Biochemist: The target is a peptidyl-tRNA hydrolase from Myxobolidae, an enzyme family that frees tRNAs from the peptides still attached to them. The chain we have may be only one domain of it.
Target sequence: MCEKLVQYILLREDLIVSKSWTWGALIAQACHASTACIHTYYDDPYTMDYLMNLDHMTKIVLKLKDGDNLTQYENILDSRNLKYYSWIERPENIKTCLATKPYPKTMVQDIFRCLKLFN
The binder is a nanobody, numbered sequentially along the chain rather than by an antibody scheme.
Starting binder sequence: EVQLVESGGGLVEAGGSLRLSCVASGLSISGYSMAWFRQVPGQEREFVSHISPAGFYTYYADSVKGRFTISRDNAKNAMYLQMNELKPDDTAVYYCAANRRLRRPATIPSAYSFWGQGTQVTVSS

The predicted pose of the binder on its target:
Amino acid sequence: MCEKLVQYILLREDLIVSKSWTWGALIAQACHASTACIHTYYDDPYTMDYLMNLDHMTKIVLKLKDGDNLTQYENILDSRNLKYYSWIERPENIKTCLATKPYPKTMVQDIFRCLKLFN
Amino acid sequence: EVQLVESGGGLVEAGGSLRLSCVASGLSISGYSMAWFRQVPGQEREFVSHISPAGFYTYYADSVKGRFTISRDNAKNAMYLQMNELKPDDTAVYYCAANRRLRRPATIPSAYSFWGQGTQVTVSS
Repeated sequence: MCEKLVQYILLREDLIVSKSWTWGALIAQACHASTACIHTYYDDPYTMDYLMNLDHMTKIVLKLKDGDNLTQYENILDSRNLKYYSWIERPENIKTCLATKPYPKTMVQDIFRCLKLFN
Repeated sequence: EVQLVESGGGLVEAGGSLRLSCVASGLSISGYSMAWFRQVPGQEREFVSHISPAGFYTYYADSVKGRFTISRDNAKNAMYLQMNELKPDDTAVYYCAANRRLRRPATIPSAYSFWGQGTQVTVSS
């Protein structure tokens, strides 16, 4: 069976491209969002299954253009009643990264079809 | 009060099929790993099958693999065991079991906190 639980990580590209953030600071944003999302939804069955196979946790990291683009995806996820955590970085008080709760890839992949991998 | 109630047992001829149900009350099974065990009088409970909270991971004892299928319907707060190609050796009392937060499928009875009363399955030759 090839069906897979995945966590999508949507990370603002403008932080490193336009706002001079270091790679370390950018990576920390993804870590913050992922950890916070897993903690928030720790009792959810998809999260529980995702954590039962620690050697094979899959995350898909995608580019967001900016904060407005992040908000666009929050609205889409909300409309689909899909759960996520948006990280707000202090002291800047801006949203930097959005992490979804783990979901079956086929359930959610259509939402993200226009986003490119963060390579 | 937490209750797990098995049903669907009975007498069936070898080669036949049965479907067991386990319906929970007093807890939501969506947060629980669930398992089936079976017991012949005078013997210890034997692991049959396990299913993870969302159902992405299932595990079977070698003796039933390919013949039995575990499933769950979290909306109905129920777990099922479809038993096909039944053999006289499958005769036992079948128990539903549950535990929260297993890191791995658990095949020993002590790993499970909640148990049903059991349902008898008898397979005649």
What kind of evidence do we have?

Structural biologist: Only computation. Both the complexes and the binding outcomes are modelled; nothing here is measured.

Biochemist: Where does the binder sit?

Structural biologist: On a patch of the target with Pro45, Tyr46, Met48, Asp49 and Met52 in helices, plus loop residues Glu3, Leu5, Tyr42, Asp43, Asn53 and Pro104. It is greasy, with acidic spots. In the model, the binder's CDR2, residues 52 to 57, covers the helical part, with Phe56 reaching Glu3, Leu5, Tyr46, Asp49 and Pro104. In CDR3, Arg100 and Arg101 both form salt bridges with target Asp43.

Biochemist: Take Tyr57→Glu in CDR2. Relative to the parent sequence, is predicted binding raised or lowered?

Structural biologist: Lowered, most likely. Tyr57 lies against target Asp49, Met52 and Asn53. Glu57 keeps only Asn53, which it also hydrogen-bonds, and the Arg100 salt bridge to Asp43 disappears from the model. A likely reason is that an acid replaces an aromatic ring beside acidic Asp49. The parent sequence stays as it was.

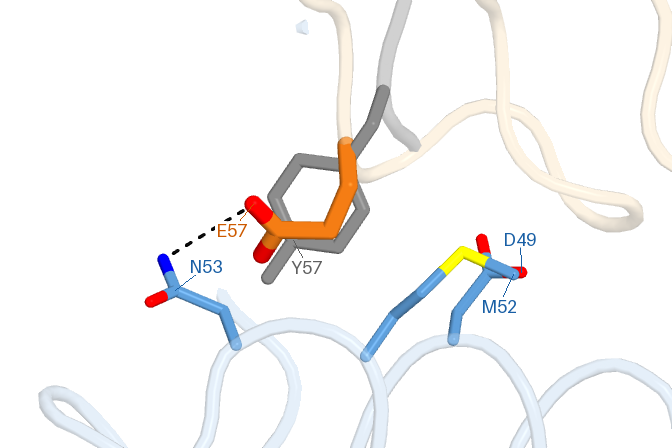
Close-up of Tyr57→Glu, with the old side chain in gray, the new one in orange and target Asp49, Met52 and Asn53 in blue. The close-ups each come from a single predicted structure, whose polar contacts are dashed; the discussion ignores those that don't recur across predictions.

Biochemist: Next candidate: Phe56→Lys, Arg100→Met and Arg101→Asn together. Better binder, worse binder, or equivalent?

Structural biologist: A much worse binder, by prediction. The model finds no reliable placement for any of the three new side chains. At stake are Phe56's broad hydrophobic contact and both salt bridges to target Asp43. Losing greasy surface and positive charge together plausibly explains the drop, but the candidate can't divide the blame. The parent sequence is unchanged.

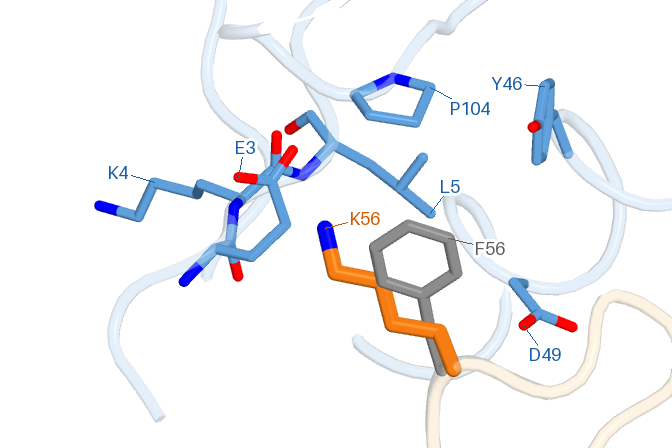
Close-up of Phe56→Lys, laid onto the earlier design's pose, with target Glu3, Lys4, Leu5, Tyr46, Asp49 and Pro104.

Biochemist: Now Ser30→Gly in CDR1 with Ala54→Phe in CDR2. Is this variant going to bind the target worse?

Structural biologist: Yes, far worse, according to the prediction. Ser30 only grazes target Pro45, whereas Ala54 sits against Pro45, Tyr46 and Asp49 and hydrogen-bonds Asp49 through its backbone. Neither new residue is placed with confidence. Phenylalanine may be too bulky for a spot that alanine fills, though the pair was not separated. We keep the same parent sequence.

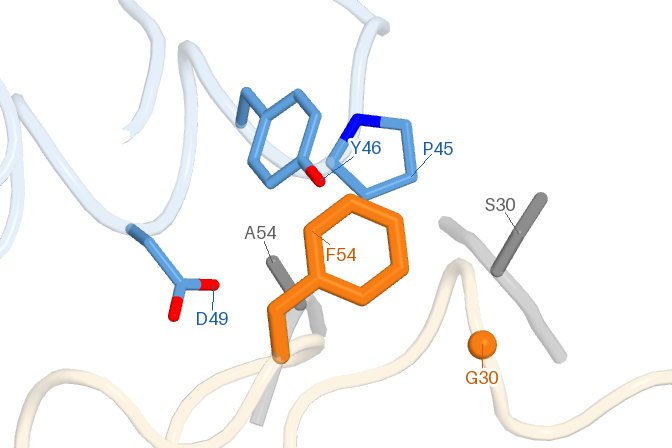
Close-up of Ala54→Phe and Ser30→Gly, with target Pro45, Tyr46 and Asp49.

Biochemist: How does Arg101→Phe, on its own in CDR3, alter the way the binder recognises the target?

Structural biologist: Overall recognition is predicted to be about unchanged. Arg101 contacts target Tyr42 and pairs with Asp43; Phe101 gives up both and rests on Met48 instead. Hydrophobic contact may be compensating for the lost charge pair. With no predicted gain, the mutation isn't carried forward.

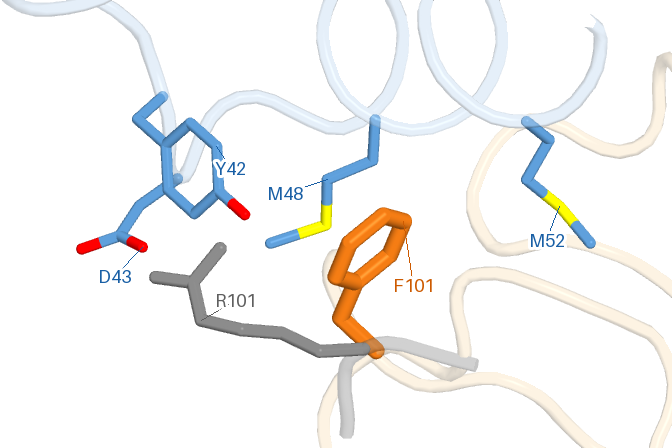
Close-up of Arg101→Phe, with target Tyr42, Asp43, Met48 and Met52.

Biochemist: And Arg101→Ile at the same position: is predicted binding raised or lowered?

Structural biologist: Neither; the prediction stays about level. Yet Ile101 makes no lasting contact with the target, so the loss of Tyr42 and Asp43 goes unpaid in the model. The contacts don't explain why that costs so little. Arg101 remains in the parent sequence.

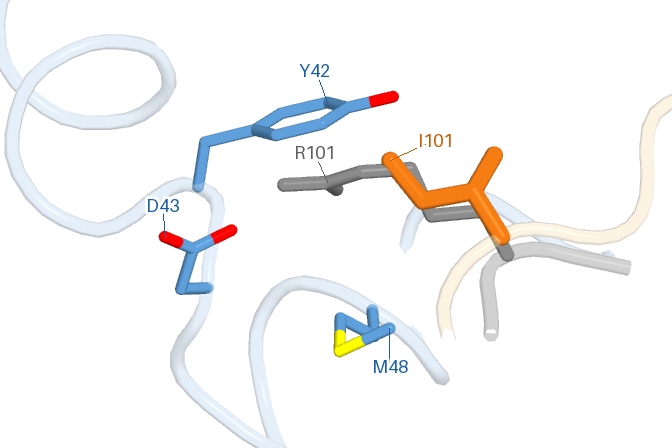
Close-up of Arg101→Ile, with target Tyr42, Asp43 and Met48.

Biochemist: Evaluate Pro53→Thr with Tyr57→Arg, both in CDR2. Better, worse, or equivalent?

Structural biologist: Much worse, by prediction. Pro53 covers target Pro45 and Met48, while Tyr57 covers Asp49, Met52 and Asn53. The model can't settle either replacement. Both swaps put more polar groups where nonpolar surface was in use, which probably hurts, but their shares are unknown. Neither is kept.

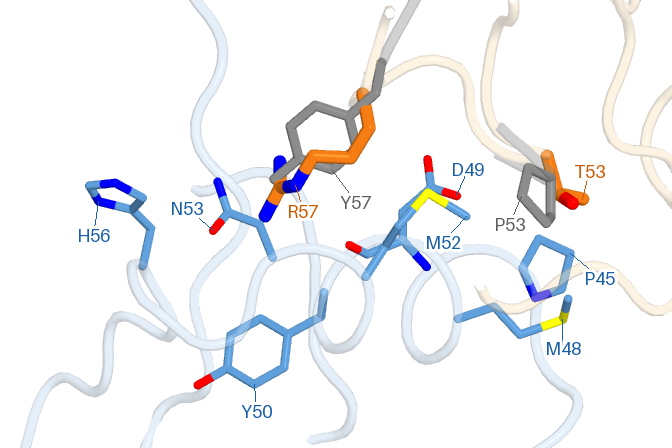
Close-up of Tyr57→Arg and Pro53→Thr, with target Pro45, Met48, Asp49, Tyr50, Met52, Asn53 and His56.

Biochemist: Phe56→His keeps an aromatic ring. Is that variant going to bind the target worse?

Structural biologist: Yes, worse is the prediction. Phe56 touches target Glu3, Leu5, Tyr46, Asp49 and Pro104, and its backbone hydrogen-bonds Asp49. His56 has no dependable position in the model. Its ring is smaller and more polar, so aromaticity alone seems not to be enough here. Phe56 stays in the parent sequence.

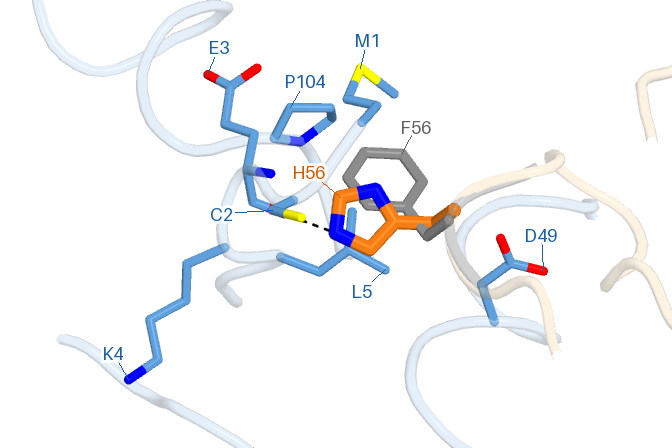
Close-up of Phe56→His, with target Met1, Cys2, Glu3, Lys4, Leu5, Asp49 and Pro104.

Biochemist: How does pairing Phe56→Asn with Arg100→Leu alter recognition?

Structural biologist: Recognition is predicted to worsen greatly. Again, neither new side chain is confidently placed. Asparagine is small and polar where Phe56 offers a large hydrophobic face, and leucine can't form Arg100's salt bridge with target Asp43. Either loss could matter, and the result doesn't rank them. The parent sequence stands.

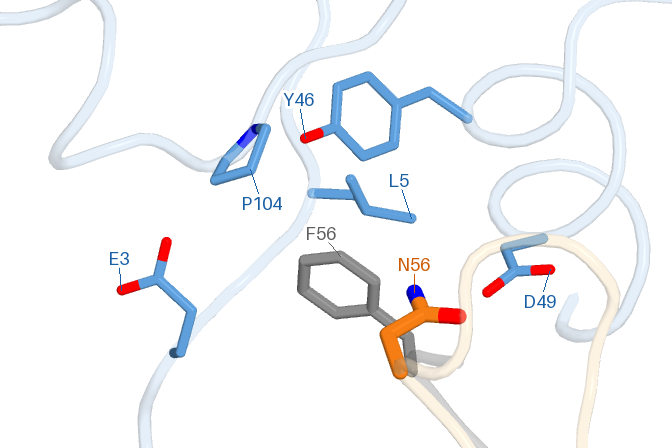
Close-up of Phe56→Asn, laid onto the earlier design's pose, with target Glu3, Leu5, Tyr46, Asp49 and Pro104.

Biochemist: Here is a triple: Ser33→Phe in CDR1, with Ala54→Val and Tyr57→Lys in CDR2. Does it raise or lower predicted binding?

Structural biologist: It lowers the prediction, and by a lot. Ser33 makes only marginal contact with target Met52, but Ala54 and Tyr57 are both well engaged. None of the three replacements has a trustworthy placement. Losing Tyr57's aromatic surface is a plausible contributor, though the triple can't isolate it. Nothing is carried forward.

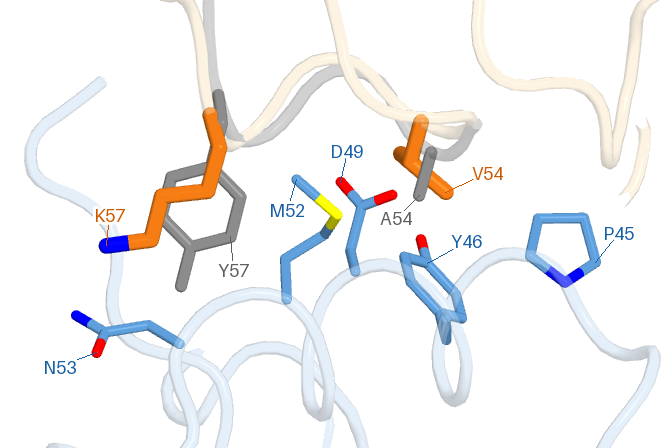
Close-up of Ala54→Val and Tyr57→Lys, with target Pro45, Tyr46, Asp49, Met52 and Asn53.

Biochemist: Then take Ala54→Val by itself. Better binder, worse binder, or equivalent?

Structural biologist: Roughly equivalent, by prediction. Val54 keeps Ala54's contacts with target Pro45, Tyr46 and Asp49, including the backbone hydrogen bond to Asp49. Arg100 gains a hydrogen bond to the backbone of Asp43, while Pro53 loses Pro45, Phe56 loses Tyr46 and Tyr57 loses Met52. Valine is only slightly larger than alanine and still nonpolar, which probably explains the tolerance. Ala54 is retained.

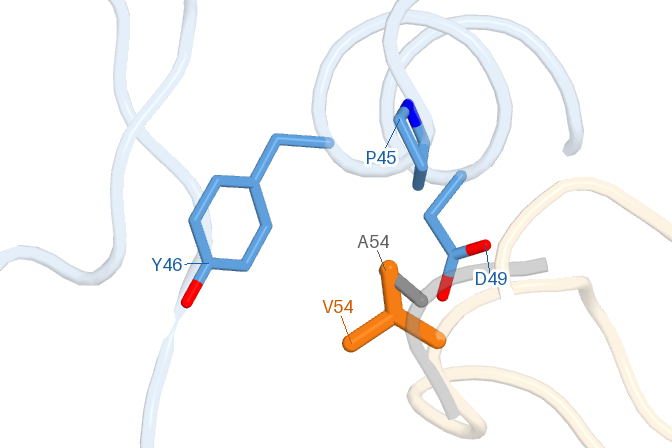
Close-up of Ala54→Val, with target Pro45, Tyr46 and Asp49.

Biochemist: Is the combination of Ser30→Lys, Tyr57→Lys and Arg101→Met going to bind the target worse?

Structural biologist: Yes, far worse, as predicted. All three new side chains lack a reliable pose. Ser30 had little contact to lose, but Tyr57 and Arg101 had plenty. Lysine brings a positive charge near target Asp49 but not tyrosine's aromatic face, and that trade may be a poor one. The contributions remain mixed, and the parent sequence is unchanged.

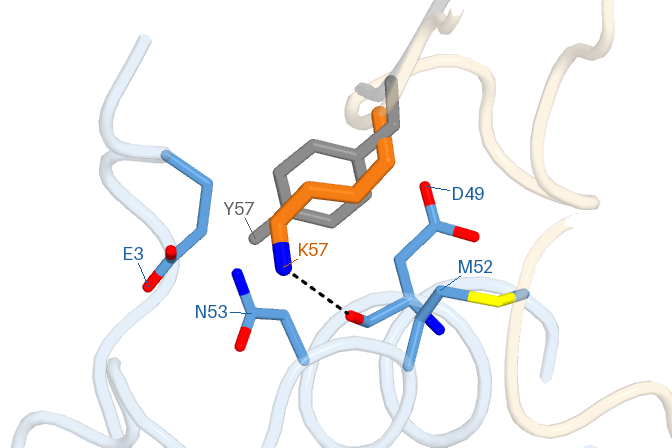
Close-up of Tyr57→Lys, with target Glu3, Asp49, Met52 and Asn53.

Biochemist: How do Gly55→Asp and Arg101→Glu together alter recognition?

Structural biologist: It worsens sharply in the predictions. Gly55 hydrogen-bonds target Asp49 through its backbone, and Arg101 pairs with Asp43. Both replacements are acids brought towards acids, so charge repulsion is the likely problem. Neither is placed confidently, and the two effects can't be separated. Both mutations are dropped.

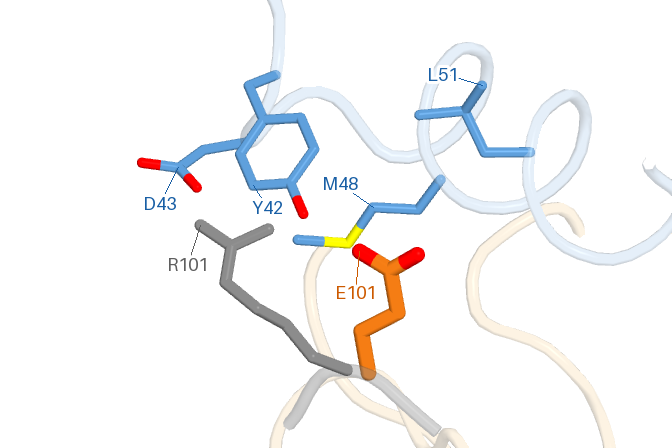
Close-up of Arg101→Glu, laid onto the earlier design's pose, with target Tyr42, Asp43, Met48 and Leu51.

Biochemist: Consider Ser33→Phe with Leu102→Asp in CDR3. Is predicted binding raised or lowered by this pair?

Structural biologist: Raised, most likely. Phe33 now lies against target Met52, which Ser33 merely brushed. Leu102 also had only slight contact with Met52, and Asp102 has no stable one. Added hydrophobic contact from Phe33 is a reasonable explanation, but the pair was tested together, so neither earns sole credit. Both enter the new parent sequence.

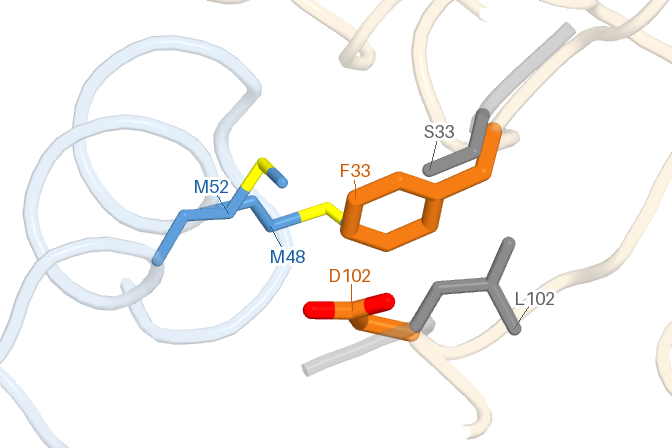
Close-up of Ser33→Phe and Leu102→Asp, with target Met48 and Met52.

Biochemist: On that background, evaluate Ser113→Asp, also in CDR3. Better, worse, or equivalent?

Structural biologist: A better binder, by prediction. Neither Ser113 nor Asp113 makes a lasting contact with the target, so the interface doesn't explain the gain. An indirect effect is possible, but nothing in the contacts identifies one. Asp113 joins Phe33 and Asp102 in the parent sequence.

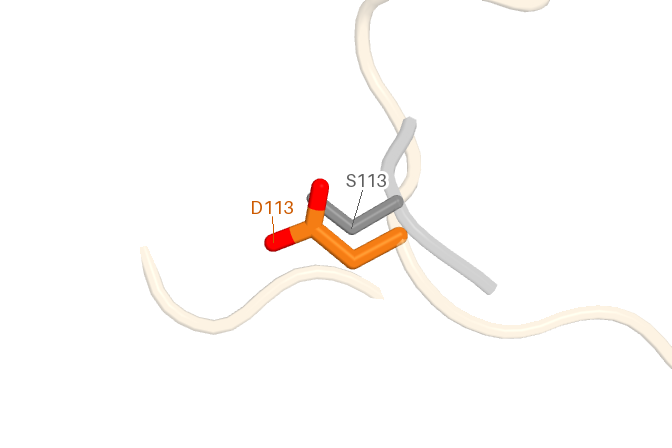
Close-up of Ser113→Asp, where no target residue is close enough to be drawn.

Biochemist: Now Ser30→Asp and Gly31→Asn in CDR1, plus Ala111→Tyr in CDR3. Is this variant going to bind the target worse?

Structural biologist: No, better, according to the prediction. Asn31's side chain hydrogen-bonds the backbone of target Asp43, where Gly31 had only slight contact with Asp43 and Met48. Asp30 still just grazes Pro45, and Tyr111 has no steady contact. Elsewhere, Asp102 now rests against Met52. Asn31's new polar contact may help, but the three arrived together. All three are carried forward.

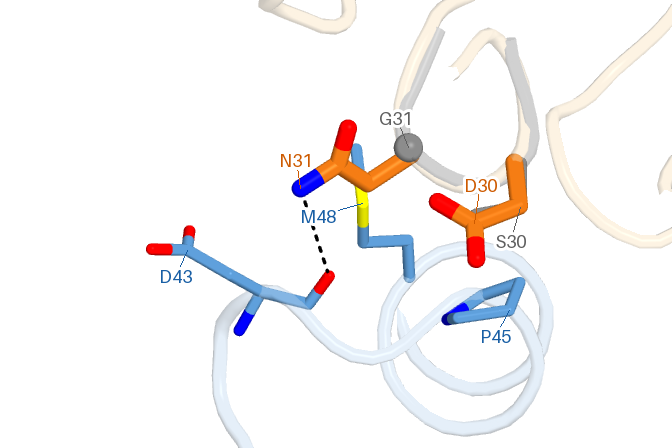
Close-up of Gly31→Asn and Ser30→Asp, with target Asp43, Pro45 and Met48.

Biochemist: How does Arg101→Ser alter recognition in this newer parent sequence?

Structural biologist: It worsens greatly, by prediction. Arg101's salt bridge with target Asp43 is lost, Ser101 finds no steady contact, and Asp102 comes away from Met52. Serine is small and uncharged, so it can't replace the charge pair. That isn't the whole story, since phenylalanine and isoleucine also lost the pair at little predicted cost. They were tried in an earlier background, and they are larger and more hydrophobic. Arg101 stays.

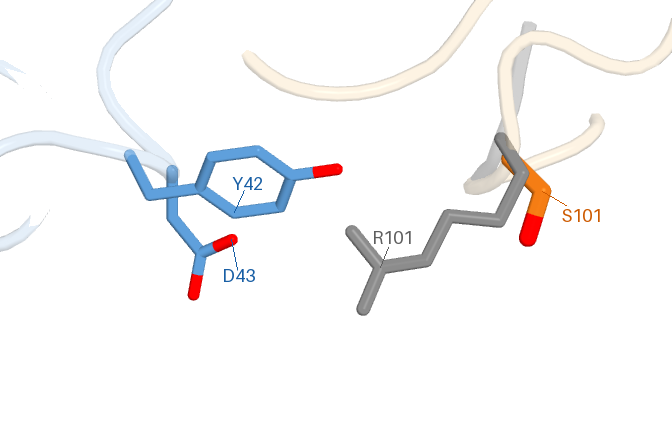
Close-up of Arg101→Ser, with target Tyr42 and Asp43.

Biochemist: So which sequence ends up best?

Structural biologist: The one carrying Ser30→Asp, Gly31→Asn, Ser33→Phe, Leu102→Asp, Ala111→Tyr and Ser113→Asp. It is predicted to bind far better than the start, with moderate confidence in its modelled interface.
Final binder sequence: EVQLVESGGGLVEAGGSLRLSCVASGLSIDNYFMAWFRQVPGQEREFVSHISPAGFYTYYADSVKGRFTISRDNAKNAMYLQMNELKPDDTAVYYCAANRRDRRPATIPSYYDFWGQGTQVTVSS

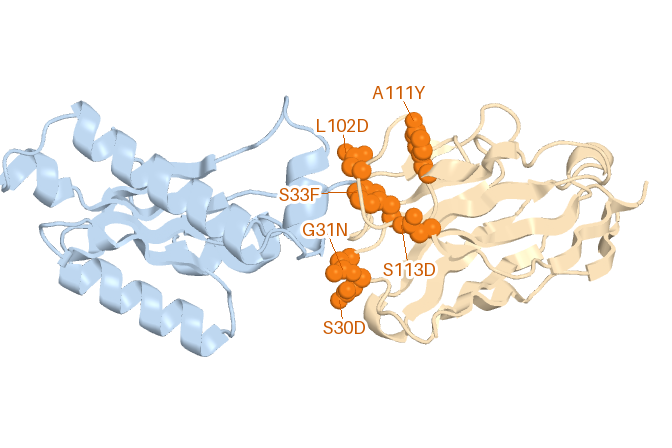
The whole final complex, with the target in pale blue, the binder in pale orange and the side chains that differ from the start as orange spheres.

Biochemist: What does this target want from a binder?

Structural biologist: The predictions favor a largely hydrophobic CDR2 over the helical surface. Keep Phe56: histidine alone weakens predicted binding, and lysine and asparagine appear only in failing combinations. Keep Tyr57 too, since glutamate alone is unfavorable and lysine or arginine never appears in a successful combination. Position 54 wants something small and nonpolar; valine matches alanine, while phenylalanine is doubtful. Pro53 and Gly55 look worth keeping, though each was changed only alongside another residue.

Near target Asp43, favor positive charge at 100 and 101 and avoid acids. Arg100 was never tested alone. At 101, phenylalanine and isoleucine were tolerated early on, but serine was costly later. In CDR1, Phe33 against Met48 and Met52 and Asn31 at Asp43's backbone are promising, with credit still shared with their partner mutations; Phe33 also appeared in a failing triple. The gain from Asp113 is a reminder that a residue without target contacts can matter to the prediction without the model showing why.